The target is a carrier domain-containing protein from Streptomyces.

Target sequence: MDAEREARIAEVAVKARPLWAEHRDSGVLQEFLKEIGCDSVDAVMVTRQVVKCSLGEAQEMFLTAPCRATELAAHNALMDALERSQGAT

Starting antibody Fv, numbered sequentially along each chain: VH: EVQLVESGGGLVQPGGSLRLSCAASGFTDDEYYIHWVRQAPGKGLEWVAKILVEYGLKYYADSVKGRFTISADTSKNTAYLQMNSLRAEDTAVYYCSRSEFGPYSAILKYWGQGTLVTVSS VL: DIQMTQSPSSLSASVGDRVTITCRASQDIGNNLAWYQQKPGKAPKLLIYSADTLQSGVPSRFSGSRSGTDFTLTISSLQPEDFATYYCQQSGSAPPTTFGQGTKVEIK

Here is the predicted structure of the unmutated complex.
């Protein structure tokens, strides 16, 4: 991950941290990240820093947020396709 | 009263396939995990896979990735474990277990009775 | 992956004895440890979660504790129904979750 992306994630985390501290609500956090234009990678990385959780936990918070239903569907479609290609043996 | 019931175990040759079912009754929450945990004869417990049912998020132990597929059908309150390319070391009693979504998601609070899978020539 | 080293593998004890079983995690897991009891031919039963919290319906003679990465299950006064195998489980939310090898508690 390059320094420019790391700086952007850190800047967004500064803005997101008060929302998390006040609400302790994944939906509120993810809505904010979506409104300011974070893609999946940035939103997950910001979530990890702000919530202070594992990468896997951050990904789960992102994918289970109501505002990320499209991303969840895409993730599951990809996982289903990978399972089909592995099972073709 | 809550209950989990596994079915689908049996004797199968190496390279074969089986599908296990975990039927749930009496539960009211919509957001939960179903886990599969196995126990080889005379051995300890090994976590195999989990699914976060409403969201379809799936996780697998390295020992079964690419061979086993977990799934769920919420209209039937049933989770499944499709086991392909079975090996002798997959011989075990397979339990399903249910945990709550949230901070205690790895806590295996509810268990079925288990179903035996024997992989042998 | 996090390795859980459970000891002893077996022990013999009499009704009324104090029994202590330990698990050590290969890295810091905080309080994310659960204990299970399993009797022959039965599914495991949750006893303790979060290192020291008793599950509802579990007798108060069972207790759990943590010191760093070392976790202890104690049965203060062993009862006839406590002869079983006990497993620890690191209970963090990220897979893979792992179990200790088990401790069989037998009648002396």
């Amino acid at each position: 991950m390059d320094a420019e992306r790391e700086a952007r994630i850190a800047e967004v985390a500064v803005k997101a941290r008060p929302l998390w501290a006040e609400h302790r609500d994944s939906g509120v956090l993810q809505e904010f990240l979506k409104e300011i234009g974070c893609d999946s990678v940035d939103a997950v990385m910001v979530t990890r820093q702000v919530v202070k959780c594992s990468l896997g936990e951050a990904q789960e918070m992102f994918l289970t947020a109501p505002c990320r239903a499209t991303e969840l569907a895409a993730h599951n479609a990809l996982m289903d396709a990978l399972e089909r290609s592995q099972g073709a043996t | 009263e809550v209950q989990l019931v596994e079915s689908g175990g049996g004797l199968v040759q190496p390279g074969g396939s089986l599908r296990l079912s975990c039927a749930a009754s009496g539960f009211t929450d919509d957001e939960y995990y179903i886990h599969w945990v196995r126990q080889a004869p005379g051995k300890g417990l090994e976590w195999v896979a989990k699914i976060l049912v409403e969201y379809g998020l799936k996780y697998y132990a390295d020992s079964v990735k690419g061979r086993f597929t977990i799934s769920a059908d919420t209209s039937k309150n049933t989770a499944y474990l499709q086991m392909n390319s079975l090996r002798a070391e997959d011989t075990a009693v397979y339990y399903c277990s249910r945990s709550e979504f949230g901070p205690y998601s790895a806590i295996l609070k509810y268990w079925g009775q288990g179903t035996l899978v024997t992989v042998s020539s | 992956d996090i390795q859980m080293t459970q000891s002893p593998s077996s022990l013999s004890a009499s009704v009324g004895d104090r029994v202590t079983i330990t698990c050590r995690a290969s890295q810091d897991i905080g309080n994310n440890l659960a204990w299970y009891q399993q009797k022959p031919g039965k599914a495991p039963k949750l006893l303790i979660y979060s290192a020291d919290t008793l599950q509802s319906g579990v007798p108060s003679r069972f207790s759990g504790s943590r010191s760093g990465t070392d976790f202890t299950l104690t049965i203060s006064s062993l009862q006839p129904e406590d002869f079983a195998t006990y497993y620890c489980q690191q209970s963090g939310s990220a897979p893979p979750t792992t179990f200790g090898q088990g401790t069989k508690v037998e009648i002396k």

All structures and outcomes here come from model predictions rather than experiments.

## Variant 1

What does VH L57Y + F101Q, spanning CDR-H2 and CDR-H3, do to binding?

Prediction: Predicted affinity decreases sharply. In the parent sequence, VH L57 rests against target L63 and L72, and VH F101 against target T64. The variant cannot be placed confidently on the target. Both mutations make a hydrophobic contact residue more polar, but their effects cannot be separated.

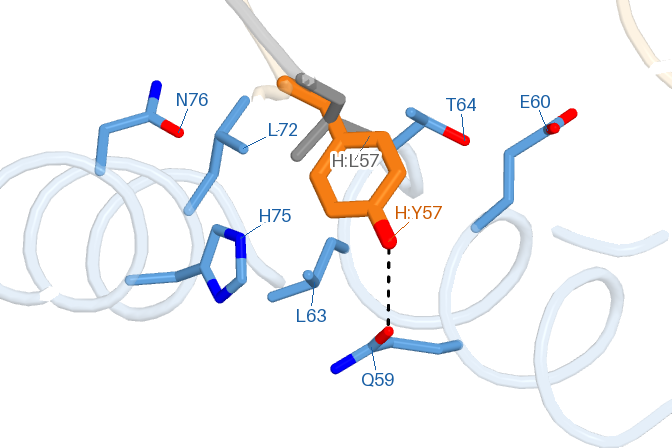
VH L57Y near target L63 and L72, with the old side chain gray, the new one orange and target residues blue. Each close-up shows one of several predicted models, with close polar atoms joined by dashes; the description keeps to bonds found in a majority of the models.

## Variant 2

How does VH Y33S + G56M, in CDR-H1 and CDR-H2, compare?

Prediction: The pair is expected to hurt. VH Y33 lies against target E60 and hydrogen-bonds to it, whereas the short serine holds no contact. Methionine, like glycine, only grazes target N76. The pose shifts and VH K50 forms a salt bridge to target E60, apparently without making up the loss.

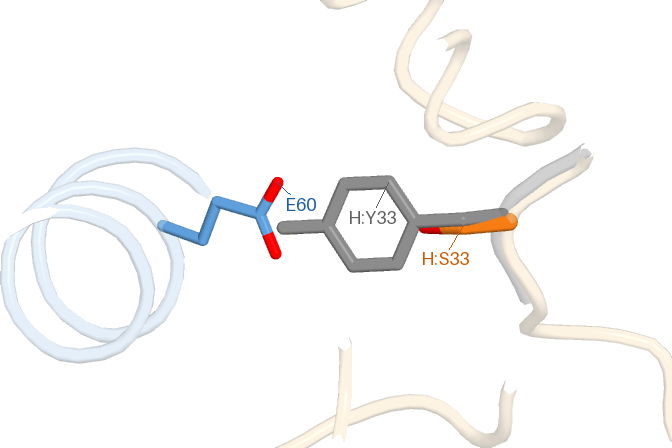
VH Y33S near target E60, with the old binder overlaid on the new pose.

## Variant 3

What follows from VH L52F in CDR-H2?

Prediction: It is predicted to weaken binding. Phenylalanine keeps leucine's contact with target E60 and adds target T64, but VH F101 loses its own contact with that threonine. The larger ring may crowd out a useful neighbor.

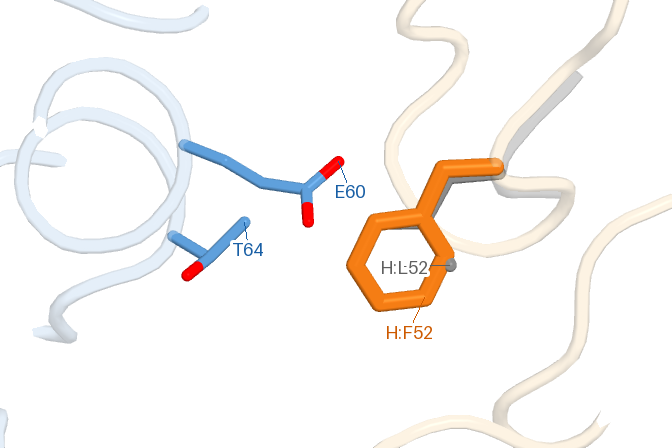
VH L52F beside target E60 and T64.

## Variant 4

How does CDR-H2 respond to VH L57W + Y59A?

Prediction: This is a large predicted loss, and no reliable pose emerges. Tryptophan may be too bulky for leucine's place against target L63 and L72, while alanine cannot supply the hydrogen bond from VH Y59 to target E60. Either could be responsible.

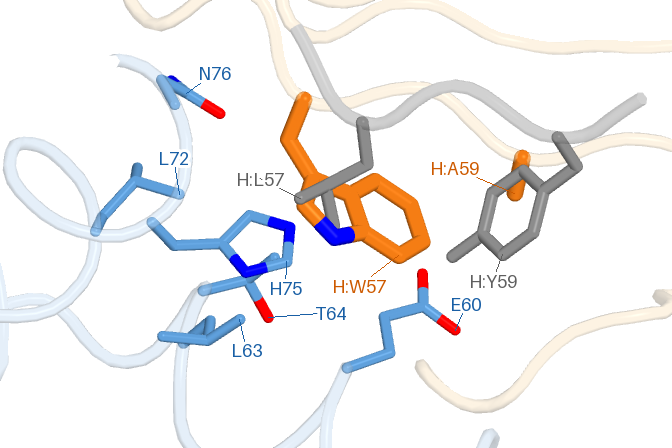
VH L57W + Y59A near target E60, L63 and L72.

## Variant 5

Does VH K58R in CDR-H2 make a difference?

Prediction: Predicted affinity increases. Lysine forms a salt bridge with target E83 alone, while arginine reaches both D80 and E83. Its broad guanidinium group probably suits this pair of acids better. VH K58R joins the parent sequence.

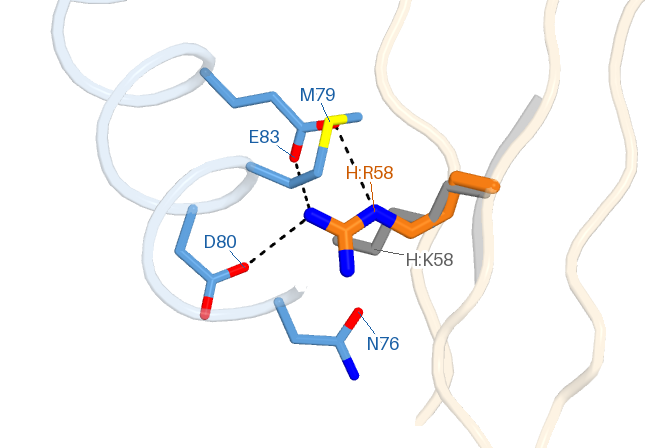
VH K58R with target D80 and E83.

## Variant 6

What is the effect of VH F101L in CDR-H3?

Prediction: The mutation is predicted to diminish binding. Phenylalanine sits against target T64, but leucine has no lasting contact. Hydrophobicity alone seems insufficient without the ring's reach.

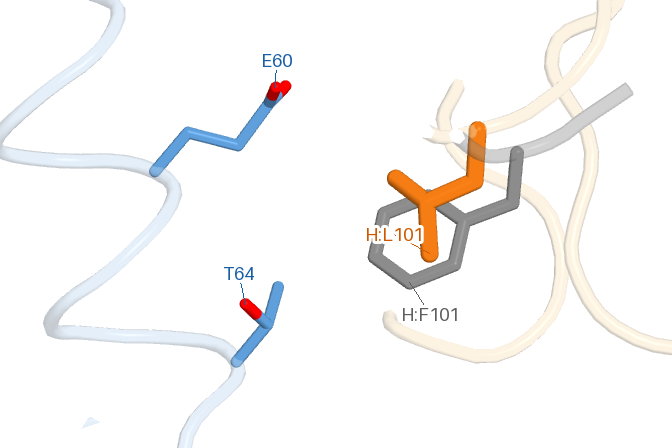
VH F101L near target E60 and T64.

## Variant 7

What if two tyrosines in CDR-H1 and CDR-H2 change, with VH Y33S + Y55N?

Prediction: Predicted affinity decreases. Serine again gives up the hydrogen bond to target E60. Asparagine preserves the contacts of VH Y55, touching target T64 and L72 and making a backbone hydrogen bond to N76. In the shifted pose, VH K50 and Y59 gain contacts with target E60, and VH L57 with target H75. Both variants containing VH Y33S lose ground, which casts suspicion on it without isolating it.

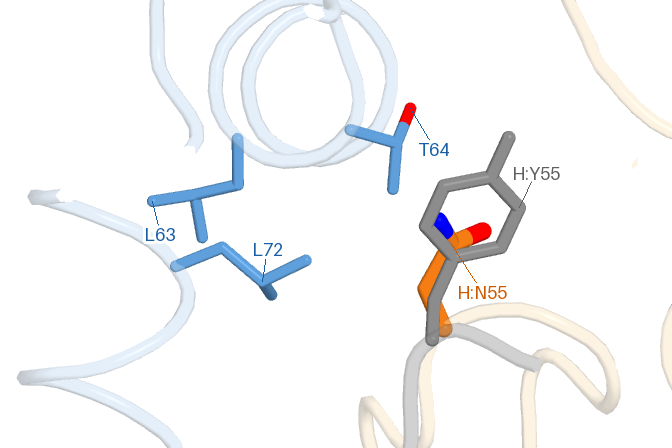
VH Y55N near target L63, T64 and L72.

## Variant 8

How does VH G56T + L57Y, at adjacent CDR-H2 positions, fare?

Prediction: It is expected to hurt greatly. In the parent sequence, VH G56 brushes target N76 and VH L57 nestles against target E60, L63 and L72; the variant has no dependable pose. Every aromatic tried at VH 57 shares this result, suggesting limited room, although each came with a second mutation.

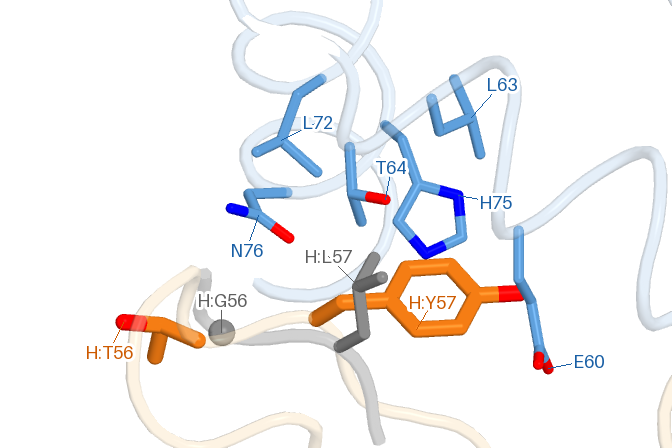
VH G56T + L57Y near target L63, L72 and N76.

## Variant 9

What comes of adding charges to CDR-H1 and CDR-L3 with VH Y33R + VL A94D?

Prediction: Predicted affinity stays about level, so the parent sequence is kept. Arginine replaces tyrosine's hydrogen bond to target E60 with a salt bridge. VH K50 also pairs with that glutamate, while VH Y59 switches from it to target Q59. VL D94 turns a glancing contact with target S54 into a backbone hydrogen bond, but sits near the like charges of target E57 and E60. Attraction and repulsion may cancel.

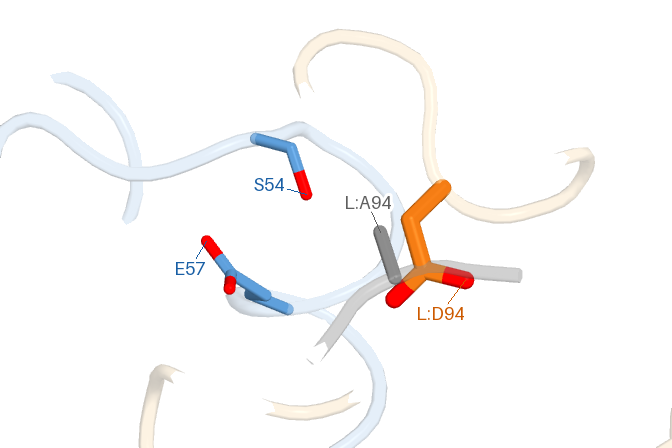
VL A94D near target S54 and E57.

## Variant 10

Where does VH L57I + F101Y, in CDR-H2 and CDR-H3, lead?

Prediction: Little change in binding is expected, and neither mutation is retained. Isoleucine keeps leucine's contacts with target L63 and L72 but leaves E60, which VH Y33 now leans on. Tyrosine hydrogen-bonds to target T64 where phenylalanine rested against it. Keeping a compact aliphatic residue and an aromatic ring in their respective places appears tolerable.

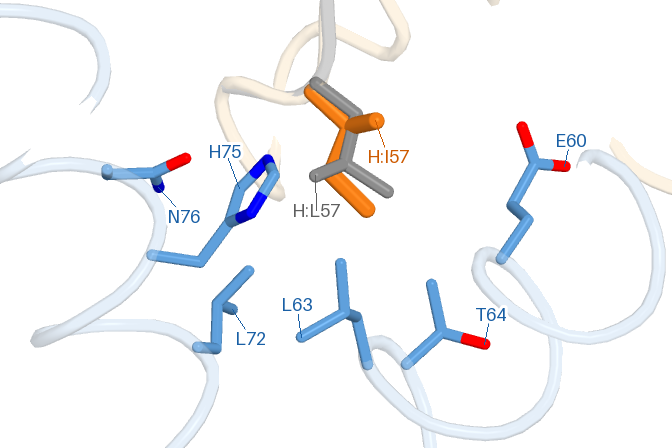
VH L57I near target E60, L63 and L72.

## Variant 11

What happens in CDR-L3 with VL S91T + G92E?

Prediction: The pair is predicted to strengthen binding. Neither original residue holds a contact. VL E92 now forms a salt bridge with target R48 and hydrogen bonds with the backbone of target L55 and G56, while VL T91 merely skims target S54. Glutamate is therefore the likelier contributor, though it is not tested alone. The pose also shifts, bringing VH L57 and R58 to target H75 and breaking the hydrogen bond from VH Y59 to target E60. Both mutations carry forward.

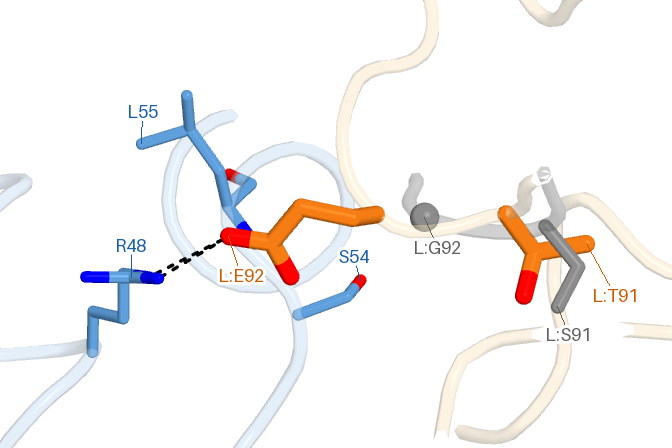
VL S91T + G92E near target R48, S54 and L55, with the old binder overlaid on the new pose.

## Variant 12

How does VH Y55L + R58H in CDR-H2 affect binding?

Prediction: This is a predicted gain. Leucine keeps target T64 but drops tyrosine's contacts with L72 and N76. Histidine gives up arginine's salt bridges to target D80 and E83 and its contact with M79. Instead it lies against target N76 and hydrogen-bonds to N76 and D80, with backbone hydrogen bonds to H75 and N76.

VH G56 and Y59 gain hydrogen bonds to target N76 and Q59, respectively, while framework contacts with target E83 and Q86 disappear. A closer fit around target N76 may outweigh the losses. Both mutations enter the parent sequence.

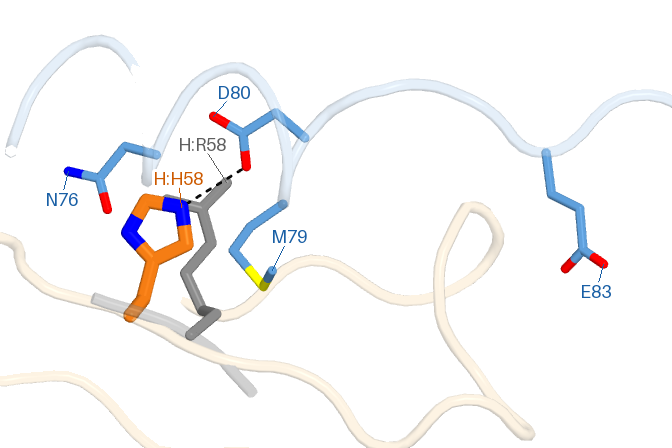
VH R58H near target N76, M79, D80 and E83.

## Variant 13

What results from VH L52I + G102V, in CDR-H2 and CDR-H3?

Prediction: Predicted affinity decreases steeply. Isoleucine, like leucine, hardly meets target T64. Valine touches target E57 and M61 but loses glycine's backbone hydrogen bond to E60, and VH F101 also leaves that glutamate. VH K50 and L57 gain contacts with it. A branched side chain at VH 102 may distort the loop, though VH L52I could contribute too.

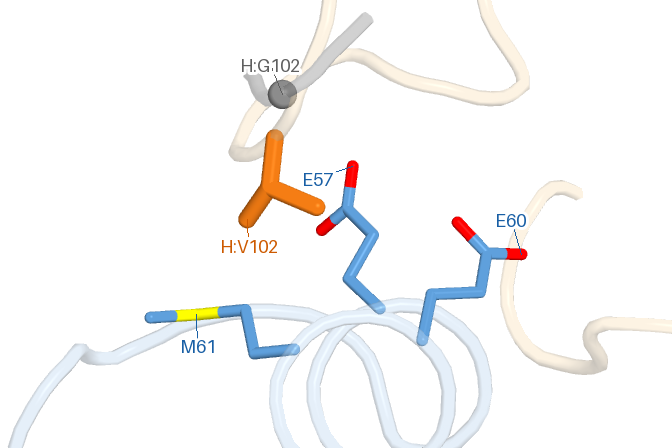
VH G102V near target E57, E60 and M61.

## Variant 14

What does VH H58K, restoring the starting residue in CDR-H2, do?

Prediction: It is predicted to diminish binding greatly. Lysine keeps the backbone hydrogen bonds to target H75 and N76, touches M79 and forms a salt bridge with D80. However, histidine's side-chain contacts with target N76 vanish, as does the hydrogen bond from VH Y59 to target Q59. Histidine's fit seems to matter more here than lysine's charge.

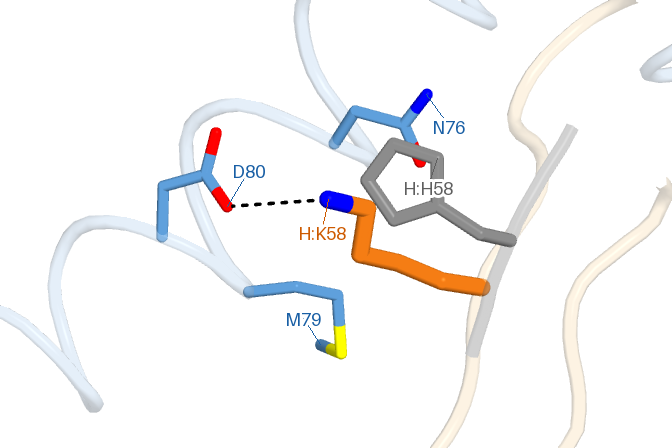
VH H58K near target N76, M79 and D80.

## Variant 15

What is the effect of VH K109Q + VL E92V, in CDR-H3 and CDR-L3?

Prediction: A large loss is predicted. VH 109 has no stable target contact with either residue. Valine at VL 92 loses the salt bridge to target R48 and the backbone hydrogen bonds to L55 and G56, and VH Y104 loses its backbone hydrogen bond to target E57. The contacts point to the missing glutamate, although an indirect effect of VH K109Q remains possible.

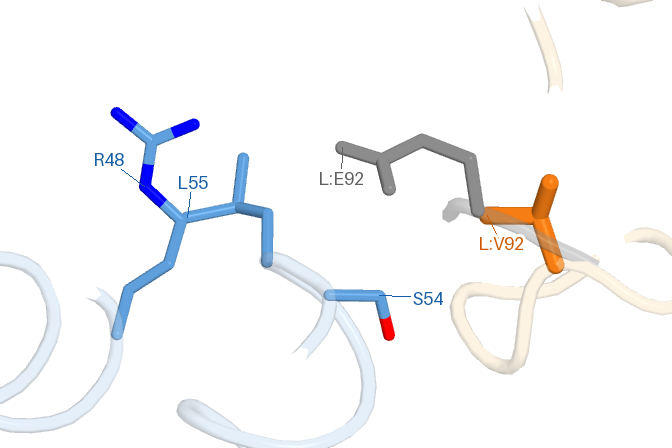
VL E92V near target R48, S54 and L55.

## The final design and what the target favors

Variant 12 is the best overall, carrying VH Y55L + K58H and VL S91T + G92E. Its predicted affinity is far above that of the start, and its interface is modelled confidently.

Final sequence: VH: EVQLVESGGGLVQPGGSLRLSCAASGFTDDEYYIHWVRQAPGKGLEWVAKILVELGLHYYADSVKGRFTISADTSKNTAYLQMNSLRAEDTAVYYCSRSEFGPYSAILKYWGQGTLVTVSS VL: DIQMTQSPSSLSASVGDRVTITCRASQDIGNNLAWYQQKPGKAPKLLIYSADTLQSGVPSRFSGSRSGTDFTLTISSLQPEDFATYYCQQTESAPPTTFGQGTKVEIK

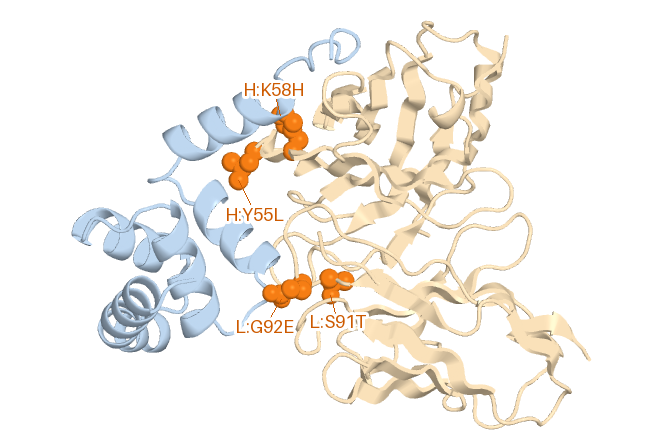
The final complex, with the target pale blue, the binder pale orange and side chains that differ from the start as orange spheres.

The predictions favor histidine at VH 58, facing target N76 and D80, and glutamate at VL 92, pairing with target R48 beside the L55 and G56 backbone. They favor leucine or isoleucine at VH 57 against target L63 and L72, and an aromatic ring at VH 101 against target T64. Target E60 appears best served by a long hydrogen-bond donor at VH 33 and the backbone of glycine at VH 102.

The clearest choices to avoid in the predictions are VH F52, K58 and L101, each tested singly. Paired mutations also argue against aromatics at VH 57, serine at VH 33, and valine at VH 102 or VL 92.